The target is a response regulator receiver.

Target sequence: MNTILLVEDDPACAAMLRTALNTFGHQVVLAPDGKQALRLFDPQSMNVAVVDLMMPEMDGMELIMRLQEREPGVRVIAMTGGGRGKPEAYLRMAERLGAVKSLAKPFPLEALRQAVGECLDA

Starting nanobody, numbered sequentially: QVQLVESGGGLVQPGGSLRLSCAASRSISDALMVGWYRQAPGKERESVASHYFIGEIIYADSVKGRFTISRDNAKNTVYLQMNSLKPEDTAVYYCTTYYSSDRRFSWGQGTQVTVSS

Backbone model:
């Protein structure tokens, strides 16, 4: 049983992703923004973070950098989505910042299951 | 390890301008991010402007249109042009860099900016 930090500001998307991750057998701590994500992050219980790059206050890139600074072993799965252009550039940026997987919305939930499994097995 | 030295802070009237400079001891062309953060008394350090390696620049909403980050890779220097300064901009301003090799923020010692009549 592993606790996943899910960072997603859209409540409908957050609810769907939390349900999927629970169904995959994981506990989820949901943060609606980067500031709450940093407050809720517990490196003793959370080895995986799923981070939406497109957040209004603290951008997802800053969050990835700050999580990795606090806990270099944290495995980050980056998500990008919505109608803003340049999803490929943001995914490349997240990977260079250290995300181990990147998922462009919309993605099949099986892709999320596999990405989390790879982060936990590594 | 990179050393960062900020300069250009000071006391300025509301509506005035300042230009901050940050000299880096390591090539900034290899940095994934160079940026400016600030910390006002009693508050958490917050991002002001971040310049990412792909050319994306992100500003805090409170400074958009007034502040401009730029960089001179040949001189290993990062700049922050601050125009239309407000008392709310009063803070210690820190230059920062983030490199893939160590995945850590590096910080200067900061330069004080005070906006007061």
């Amino acid at each position: 049983m592993n606790t996943i930090l899910l960072v997603e500001d859209d409540p409908a998307c957050a609810a769907m992703l939390r349900t999927a991750l629970n169904t995959f057998g994981h506990q989820v701590v949901l943060a609606p923004d980067g500031k709450q994500a940093l407050r809720l992050f517990d490196p003793q219980s959370m080895n995986v973070a799923v981070v939406d790059l497109m957040m209004p206050e603290m951008d997802g890139m800053e969050l990835i950098m700050r999580l990795q600074e606090r806990e270099p072993g944290v495995r980050v799965i980056a998500m990008t989505g919505g109608g803003r252009g340049k999803p490929e550039a943001y995914l490349r940026m997240a990977e260079r910042l250290g995300a181990v997987k990147s998922l462009a919305k919309p993605f099949p939930l099986e892709a999320l299951r596999q990405a989390v499994g790879e982060c936990l097995d590594a | 390890q990179v050393q960062l030295v900020e300069s250009g802070g000071g006391l300025v009237q509301p509506g005035g301008s300042l230009r901050l400079s940050c000299a880096a001891s390591r090539s900034i062309s290899d940095a994934l991010m160079v940026g400016w953060y600030r910390q006002a008394p009693g508050k958490e350090r917050e991002s002001v402007a971040s310049h990412y390696f792909i050319g994306e620049i992100i500003y805090a909403d409170s400074v958009k249109g007034r502040f401009t980050i730029s960089r001179d890779n040949a001189k290993n220097t990062v700049y922050l042009q601050m125009n239309s300064l407000k008392p709310e901009d009063t803070a210690v301003y820190y230059c920062t860099t983030y490199y893939s090799s160590d995945r850590r923020f590096s910080w200067g010692q900061g330069t004080q900016v005070t906006v007061s009549s």

Every structure and outcome here is computed, and none is measured in a lab.

## Step 1: Positions 32, 52 and 58

Problem: Would mutating the binder's leucine 32 to histidine, tyrosine 52 to leucine and isoleucine 58 to leucine give a better binder?

Solution: No, a far worse one is predicted, so the starting design remains the template for further mutations. Originally, Leu32 rests against target Arg96 and Leu97, and Ile58 against target Asp59. Tyr52 hydrogen-bonds to that aspartate and covers target Met61, Met65 and Met93. The variant cannot be placed reliably, and no single mutation can be blamed.

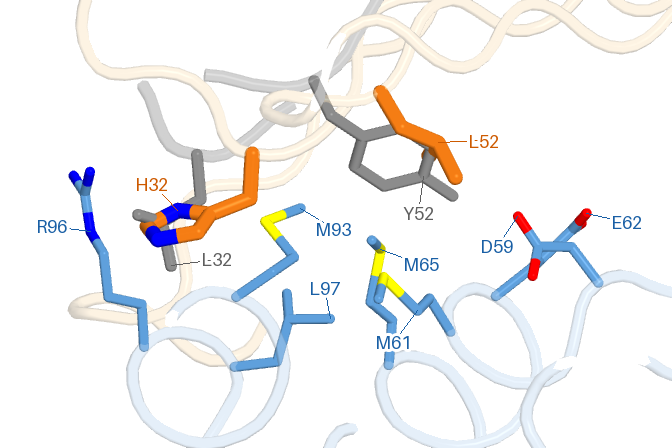
Tyrosine 52 to leucine and leucine 32 to histidine (old side chains gray, new orange) near target Asp59, Met65 and Leu97 (blue). Dashes in these pictures mark polar contacts in a single prediction; the description keeps to bonds found in a majority of the models.

## Step 2: Positions 52, 58 and 105

Problem: Are tyrosine 52 to phenylalanine, isoleucine 58 to valine and phenylalanine 105 to isoleucine predicted to improve on the template?

Solution: No, they are a large step backward. They remove the hydroxyl available to target Asp59, shorten another side chain touching it, and take away the ring lying on target Met65, Arg66 and Glu69. With no dependable pose, it is unclear which loss matters.

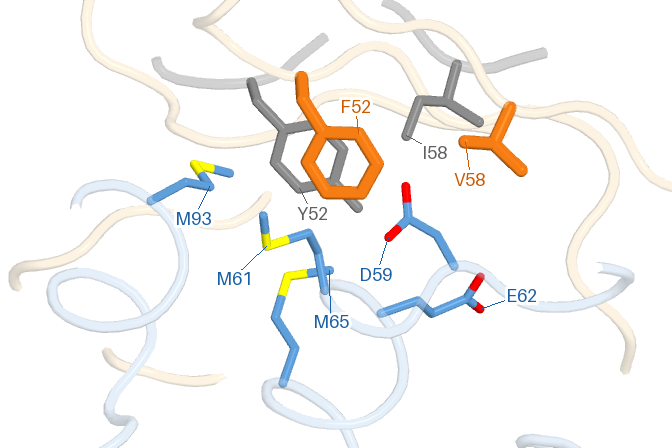
Tyrosine 52 to phenylalanine and isoleucine 58 to valine near target Asp59, Met61 and Met65.

## Step 3: Position 104

Problem: Is the interaction likely to be reinforced by arginine 104 to phenylalanine?

Solution: No, it is predicted to be badly undermined. Arg104, in the binder's CDR3 loop, only grazes target Glu69, yet the variant finds no convincing placement. The contacts do not explain so large an effect.

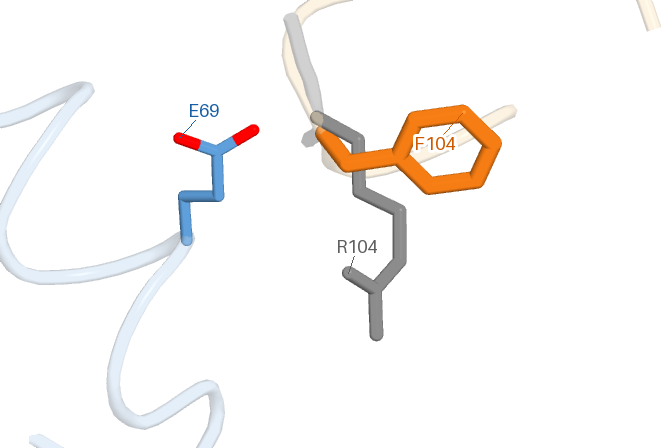
Arginine 104 to phenylalanine, overlaid on the earlier pose, near target Glu69.

## Step 4: Position 53

Problem: Would phenylalanine 53 to isoleucine tighten or loosen the grip on the target?

Solution: Tighten it, by prediction, and this variant becomes the template. In CDR2, Phe53 touches target Met93 and Arg96, whereas isoleucine touches only Met93. The binder's Leu32 also shifts from Arg96 to Met93. The smaller hydrophobic side chain may let both settle around that methionine.

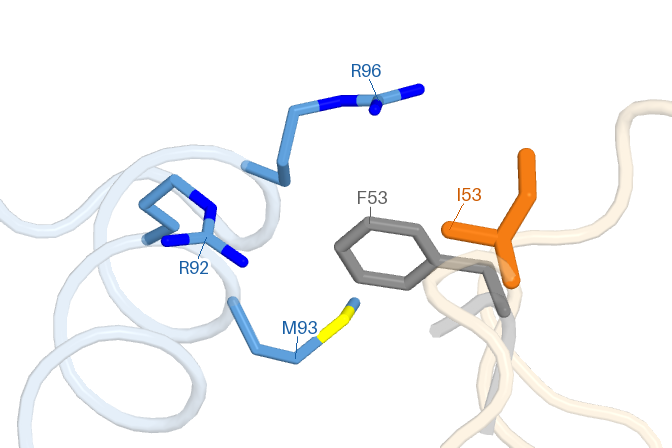
Phenylalanine 53 to isoleucine beside target Arg92, Met93 and Arg96.

## Step 5: Positions 53, 58 and 98

Problem: Would isoleucine 53 to threonine, isoleucine 58 to methionine and tyrosine 98 to methionine make a better binder?

Solution: No, a much worse one is expected. In the template, Ile53 meets target Met93 and Ile58 meets target Asp59. Tyr98 lies against target Met65 and Leu97 and hydrogen-bonds to Gln68 and the Met65 backbone. Losing its ring may be costly, but the variant has no trustworthy pose and the effects cannot be separated.

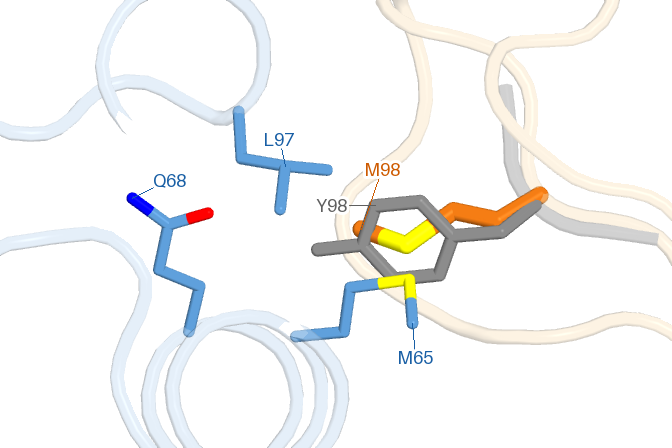
Tyrosine 98 to methionine, overlaid on the earlier pose, near target Met65, Gln68 and Leu97.

## Step 6: Positions 32, 52 and 53

Problem: Is a variant with leucine 32 to tyrosine, tyrosine 52 to glutamine and isoleucine 53 to leucine a predicted improvement?

Solution: No, it is a major setback. All three template residues touch target Met93, and the variant cannot be docked with confidence. Polar glutamine plausibly suits the target's methionines less well than a ring, though it is not tested alone.

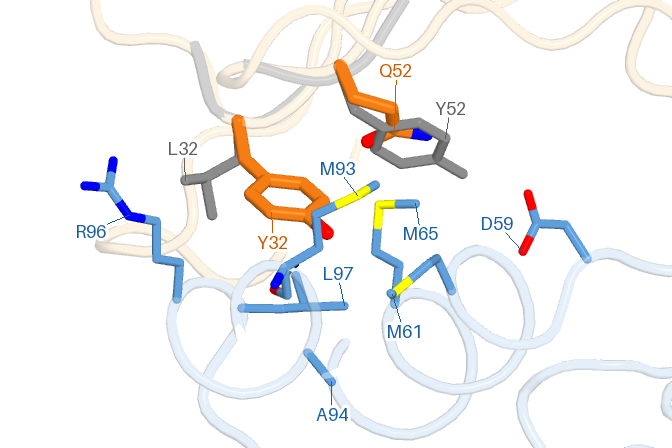
Leucine 32 to tyrosine and tyrosine 52 to glutamine near target Met61, Met65, Met93 and Leu97.

## Step 7: Position 56

Problem: Is glutamate 56 to proline likely to reinforce the interaction?

Solution: Yes, reinforcement is predicted, and proline enters the template. Glu56 in CDR2 touches and hydrogen-bonds to target Tyr90. Proline gives up the bond, keeps the contact and also reaches target Met61, suggesting that this site prefers a nonpolar residue. The binder's Tyr52 gains a hydrogen bond to the backbone of target Glu62, and its Ile54 now meets target Arg92.

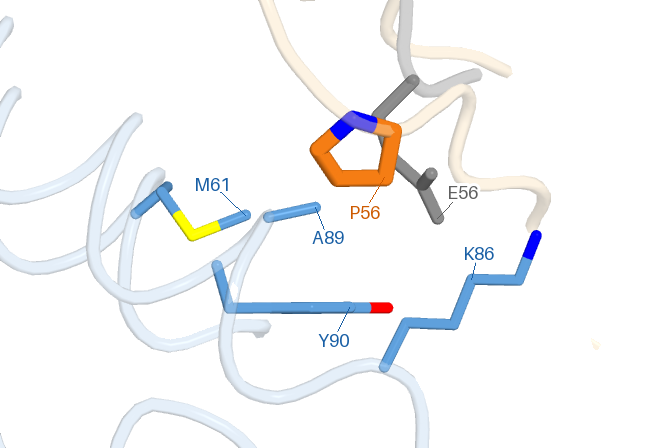
Glutamate 56 to proline among target Met61, Lys86, Ala89 and Tyr90.

## Step 8: Position 55

Problem: Would glycine 55 to isoleucine tighten or loosen the grip?

Solution: Neither, by prediction, so the template keeps glycine. Gly55 only brushes target Met93, while isoleucine nestles against Met61, Ala89, Tyr90 and Met93. However, the binder's Tyr52 loses its hydrogen bonds as it reaches target Leu97, and its Pro56 leaves target Met61. The gains and losses may cancel.

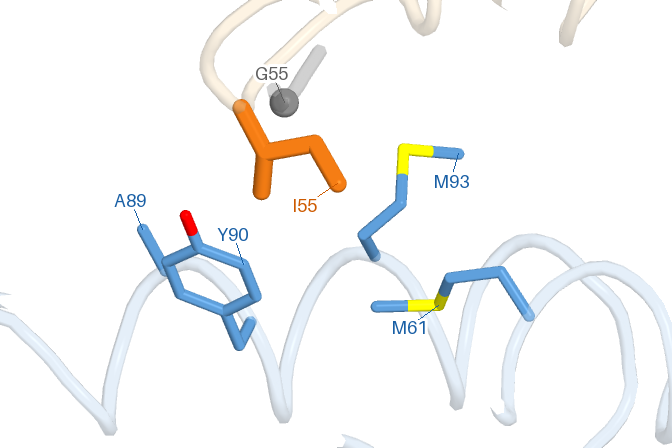
Glycine 55 to isoleucine among target Met61, Ala89, Tyr90 and Met93.

## Step 9: Positions 54, 56 and 103

Problem: Would isoleucine 54 to threonine, proline 56 to leucine and arginine 103 to lysine give a better binder?

Solution: Yes, a better one is predicted, and all three join the template. Thr54 keeps target Met93 but releases Arg92 and Arg96. Leu56 stays on target Tyr90 and trades Met61 for Met93, while Lys103 touches target Gln68 as arginine does. The binder's Tyr52 loses its hydrogen bonds, so these appear dispensable. Leucine may fit the hydrophobic surface well, but the credit belongs to the set.

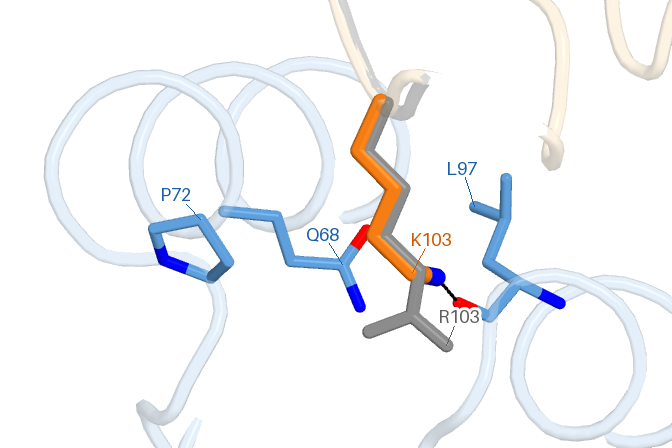
Arginine 103 to lysine near target Gln68, Pro72 and Leu97.

## Step 10: Position 52

Problem: Is tyrosine 52 to arginine predicted to improve on the template?

Solution: No, it is a step backward. Arginine forms a salt bridge with target Asp59 and keeps Met93, but abandons Met61 and Met65. Neighboring contacts rearrange, with the binder's Ile53 and Leu56 both leaving target Met93. The charge pair apparently cannot repay the lost hydrophobic packing.

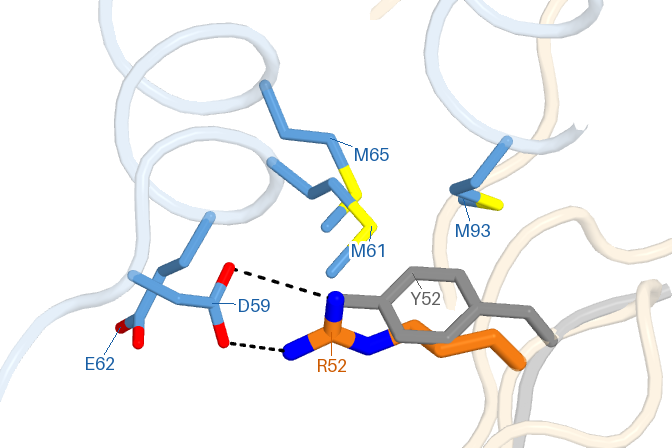
Tyrosine 52 to arginine near target Asp59, Met61, Met65 and Met93.

## Step 11: Positions 32, 52 and 103

Problem: Are leucine 32 to aspartate, tyrosine 52 to arginine and lysine 103 to tryptophan likely to reinforce the interaction?

Solution: No, they are expected to weaken it severely. Charges replace the residues touching target Leu97 and the methionines, and a bulky ring replaces the lysine beside target Gln68. No credible pose emerges. Arg52 is already unfavorable alone, and the other mutations probably add to the damage.

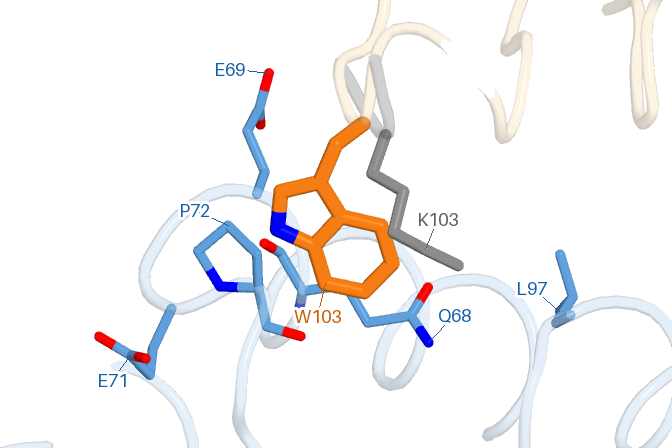
Lysine 103 to tryptophan, overlaid on the earlier pose, near target Gln68, Glu69 and Leu97.

## Step 12: Position 105

Problem: Would phenylalanine 105 to leucine tighten or loosen the grip?

Solution: Loosen it, as modelled. Leucine retains contact with target Arg66 and the backbone hydrogen bond to target Glu69, but no longer lies against Met65 or Glu69. The binder's Tyr98 also loses its bond to the target backbone. A broad ring seems to span this helix better.

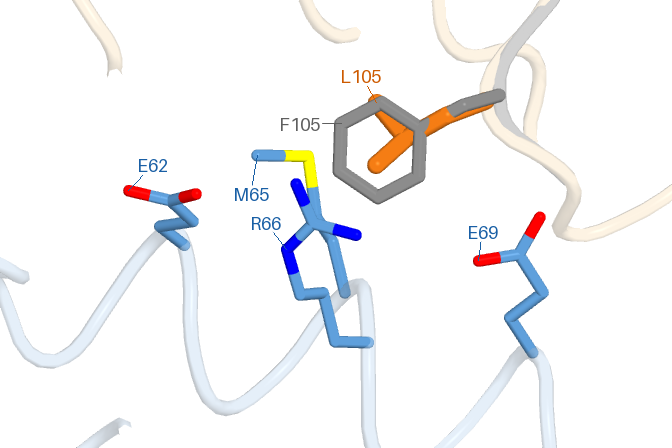
Phenylalanine 105 to leucine beside target Met65, Arg66 and Glu69.

## Step 13: Position 98

Problem: Would tyrosine 98 to phenylalanine make a better binder?

Solution: No, an equivalent one is predicted, and tyrosine stays. Phenylalanine still rests on target Met65, but loses the Leu97 contact and the hydrogen bonds to Gln68 and the Met65 backbone. The hydroxyl therefore seems to contribute little.

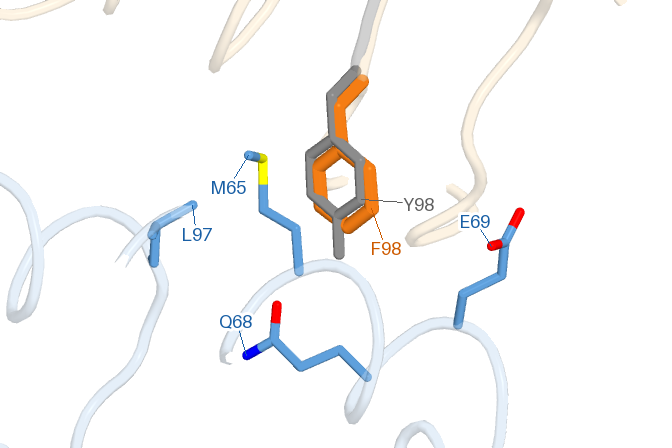
Tyrosine 98 to phenylalanine near target Met65, Gln68 and Leu97.

## Step 14: Positions 52, 54 and 58

Problem: Are tyrosine 52 to isoleucine, threonine 54 to valine and isoleucine 58 to proline a predicted improvement?

Solution: No, they fall far behind. The template's residues here cover the target's methionines, Asp59 and Tyr90, while the variant's placement is uncertain. Losing the ring or distorting the backbone with proline could each be responsible.

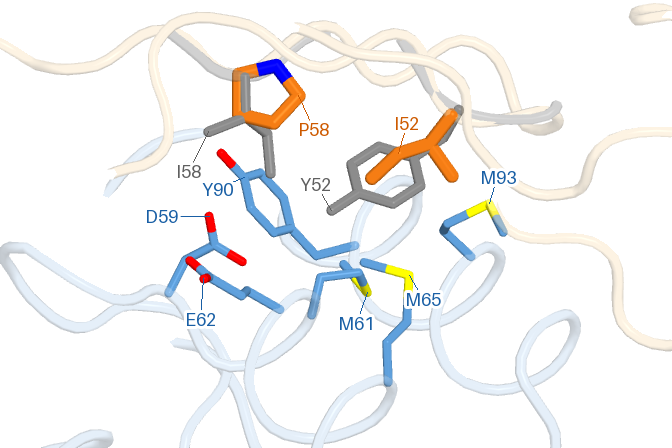
Tyrosine 52 to isoleucine and isoleucine 58 to proline, overlaid on the earlier pose, near target Asp59, Met61 and Tyr90.

## Step 15: Positions 54, 56 and 105

Problem: Is the interaction likely to be reinforced by threonine 54 to alanine, leucine 56 to tyrosine and phenylalanine 105 to serine?

Solution: No, it is predicted to be greatly undermined. Ala54 loses steady contact with the target, and Tyr56 keeps target Tyr90 but exchanges Met93 for Met61. Ser105 hydrogen-bonds to target Arg66 and Glu69 in place of the ring's packing. New polar bonds seem a poor substitute for buried surface, although no mutation is isolated.

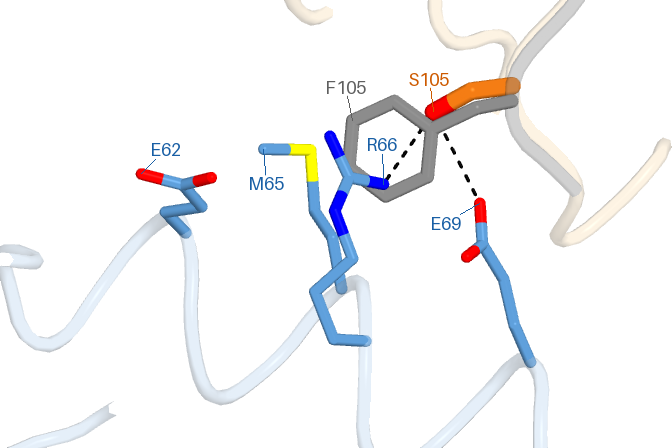
Phenylalanine 105 to serine beside target Met65, Arg66 and Glu69.

## Step 16: Position 104

Problem: Would arginine 104 to lysine tighten or loosen the grip?

Solution: Neither is expected, so arginine stays. Both side chains merely skim target Glu69. Since lysine is tolerated and phenylalanine is not, a flexible, positively charged residue may suit this position.

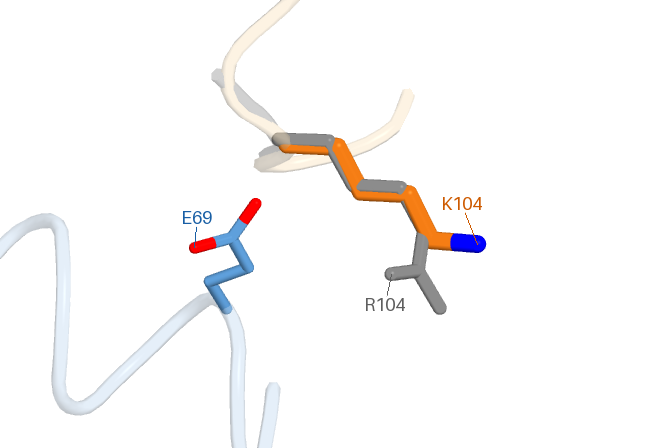
Arginine 104 to lysine near target Glu69.

## Step 17: Positions 56, 104 and 105

Problem: Would leucine 56 to tryptophan, arginine 104 to asparagine and phenylalanine 105 to serine give a better binder?

Solution: No, a far worse one is predicted. Trp56 adds target Ala89 to leucine's contacts, and Asn104 remains peripheral. Ser105 offers only a hydrogen bond to target Arg66, while the binder's Tyr52 and Ile53 both leave target Met93. Losing the ring at 105 probably contributes, as step 12 suggests.

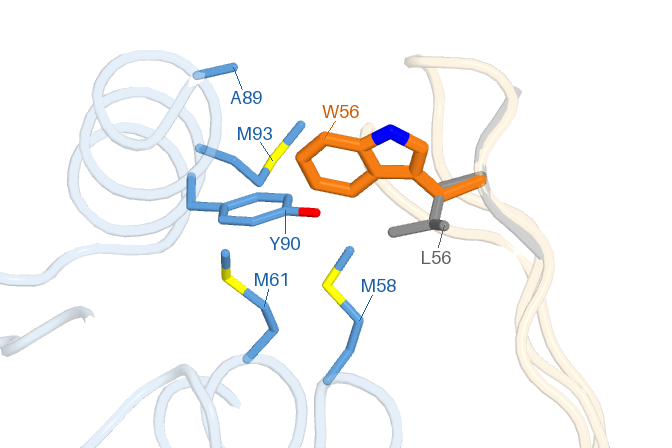
Leucine 56 to tryptophan, with the old binder overlaid on the new pose, near target Ala89, Tyr90 and Met93.

## Step 18: Position 98

Problem: Is tyrosine 98 to threonine predicted to improve on the template?

Solution: No, it is a large step backward. Threonine keeps only the contact with target Met65, although the binder's Tyr52 regains its bond to target Asp59. Phenylalanine sheds the same contacts as threonine without penalty, so the ring's bulk, perhaps also bracing CDR3, seems to be what matters.

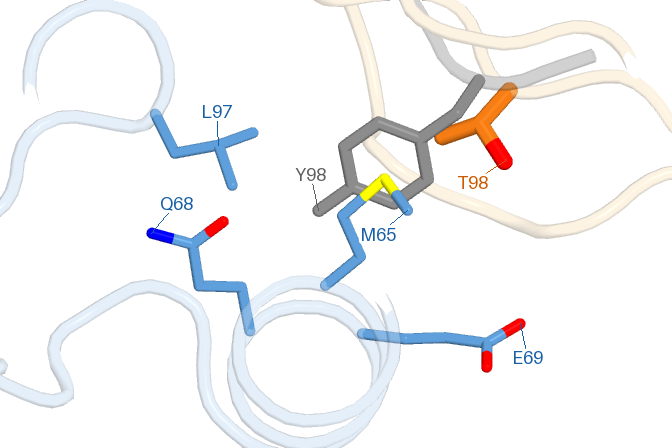
Tyrosine 98 to threonine near target Met65, Gln68 and Leu97.

## What the predictions favor

The best design is the template from step 9, predicted to be far better than the start. Overall it carries phenylalanine 53 to isoleucine, isoleucine 54 to threonine, glutamate 56 to leucine and arginine 103 to lysine.

Final sequence: QVQLVESGGGLVQPGGSLRLSCAASRSISDALMVGWYRQAPGKERESVASHYITGLIIYADSVKGRFTISRDNAKNTVYLQMNSLKPEDTAVYYCTTYYSSDKRFSWGQGTQVTVSS

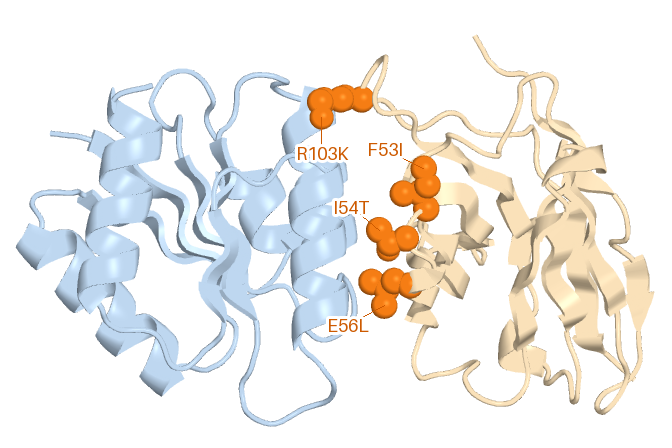
The final complex, with the target pale blue, the binder pale orange and side chains that differ from the start as orange spheres.

The predictions favor covering the target's hydrophobic patch of Met61, Met65, Tyr90, Met93 and Leu97. Aromatic residues at binder positions 52, 98 and 105 appear to carry the interface, all meeting target Met65: tyrosine at 52, tyrosine or phenylalanine at 98, and phenylalanine at 105. Around target Tyr90 and Met93, moderately sized nonpolar side chains do well at binder positions 53 and 56.

The binder's Leu32, Met33 and Ile58 extend the packing, while its framework Tyr37 hydrogen-bonds to target Glu62 and its Glu44 pairs with target Lys35, though none of these is tested alone.

The predictions argue against trading the central rings for smaller or charged side chains, even when a hydrogen bond or salt bridge is gained, and against phenylalanine at binder position 104, where arginine and lysine serve about equally well.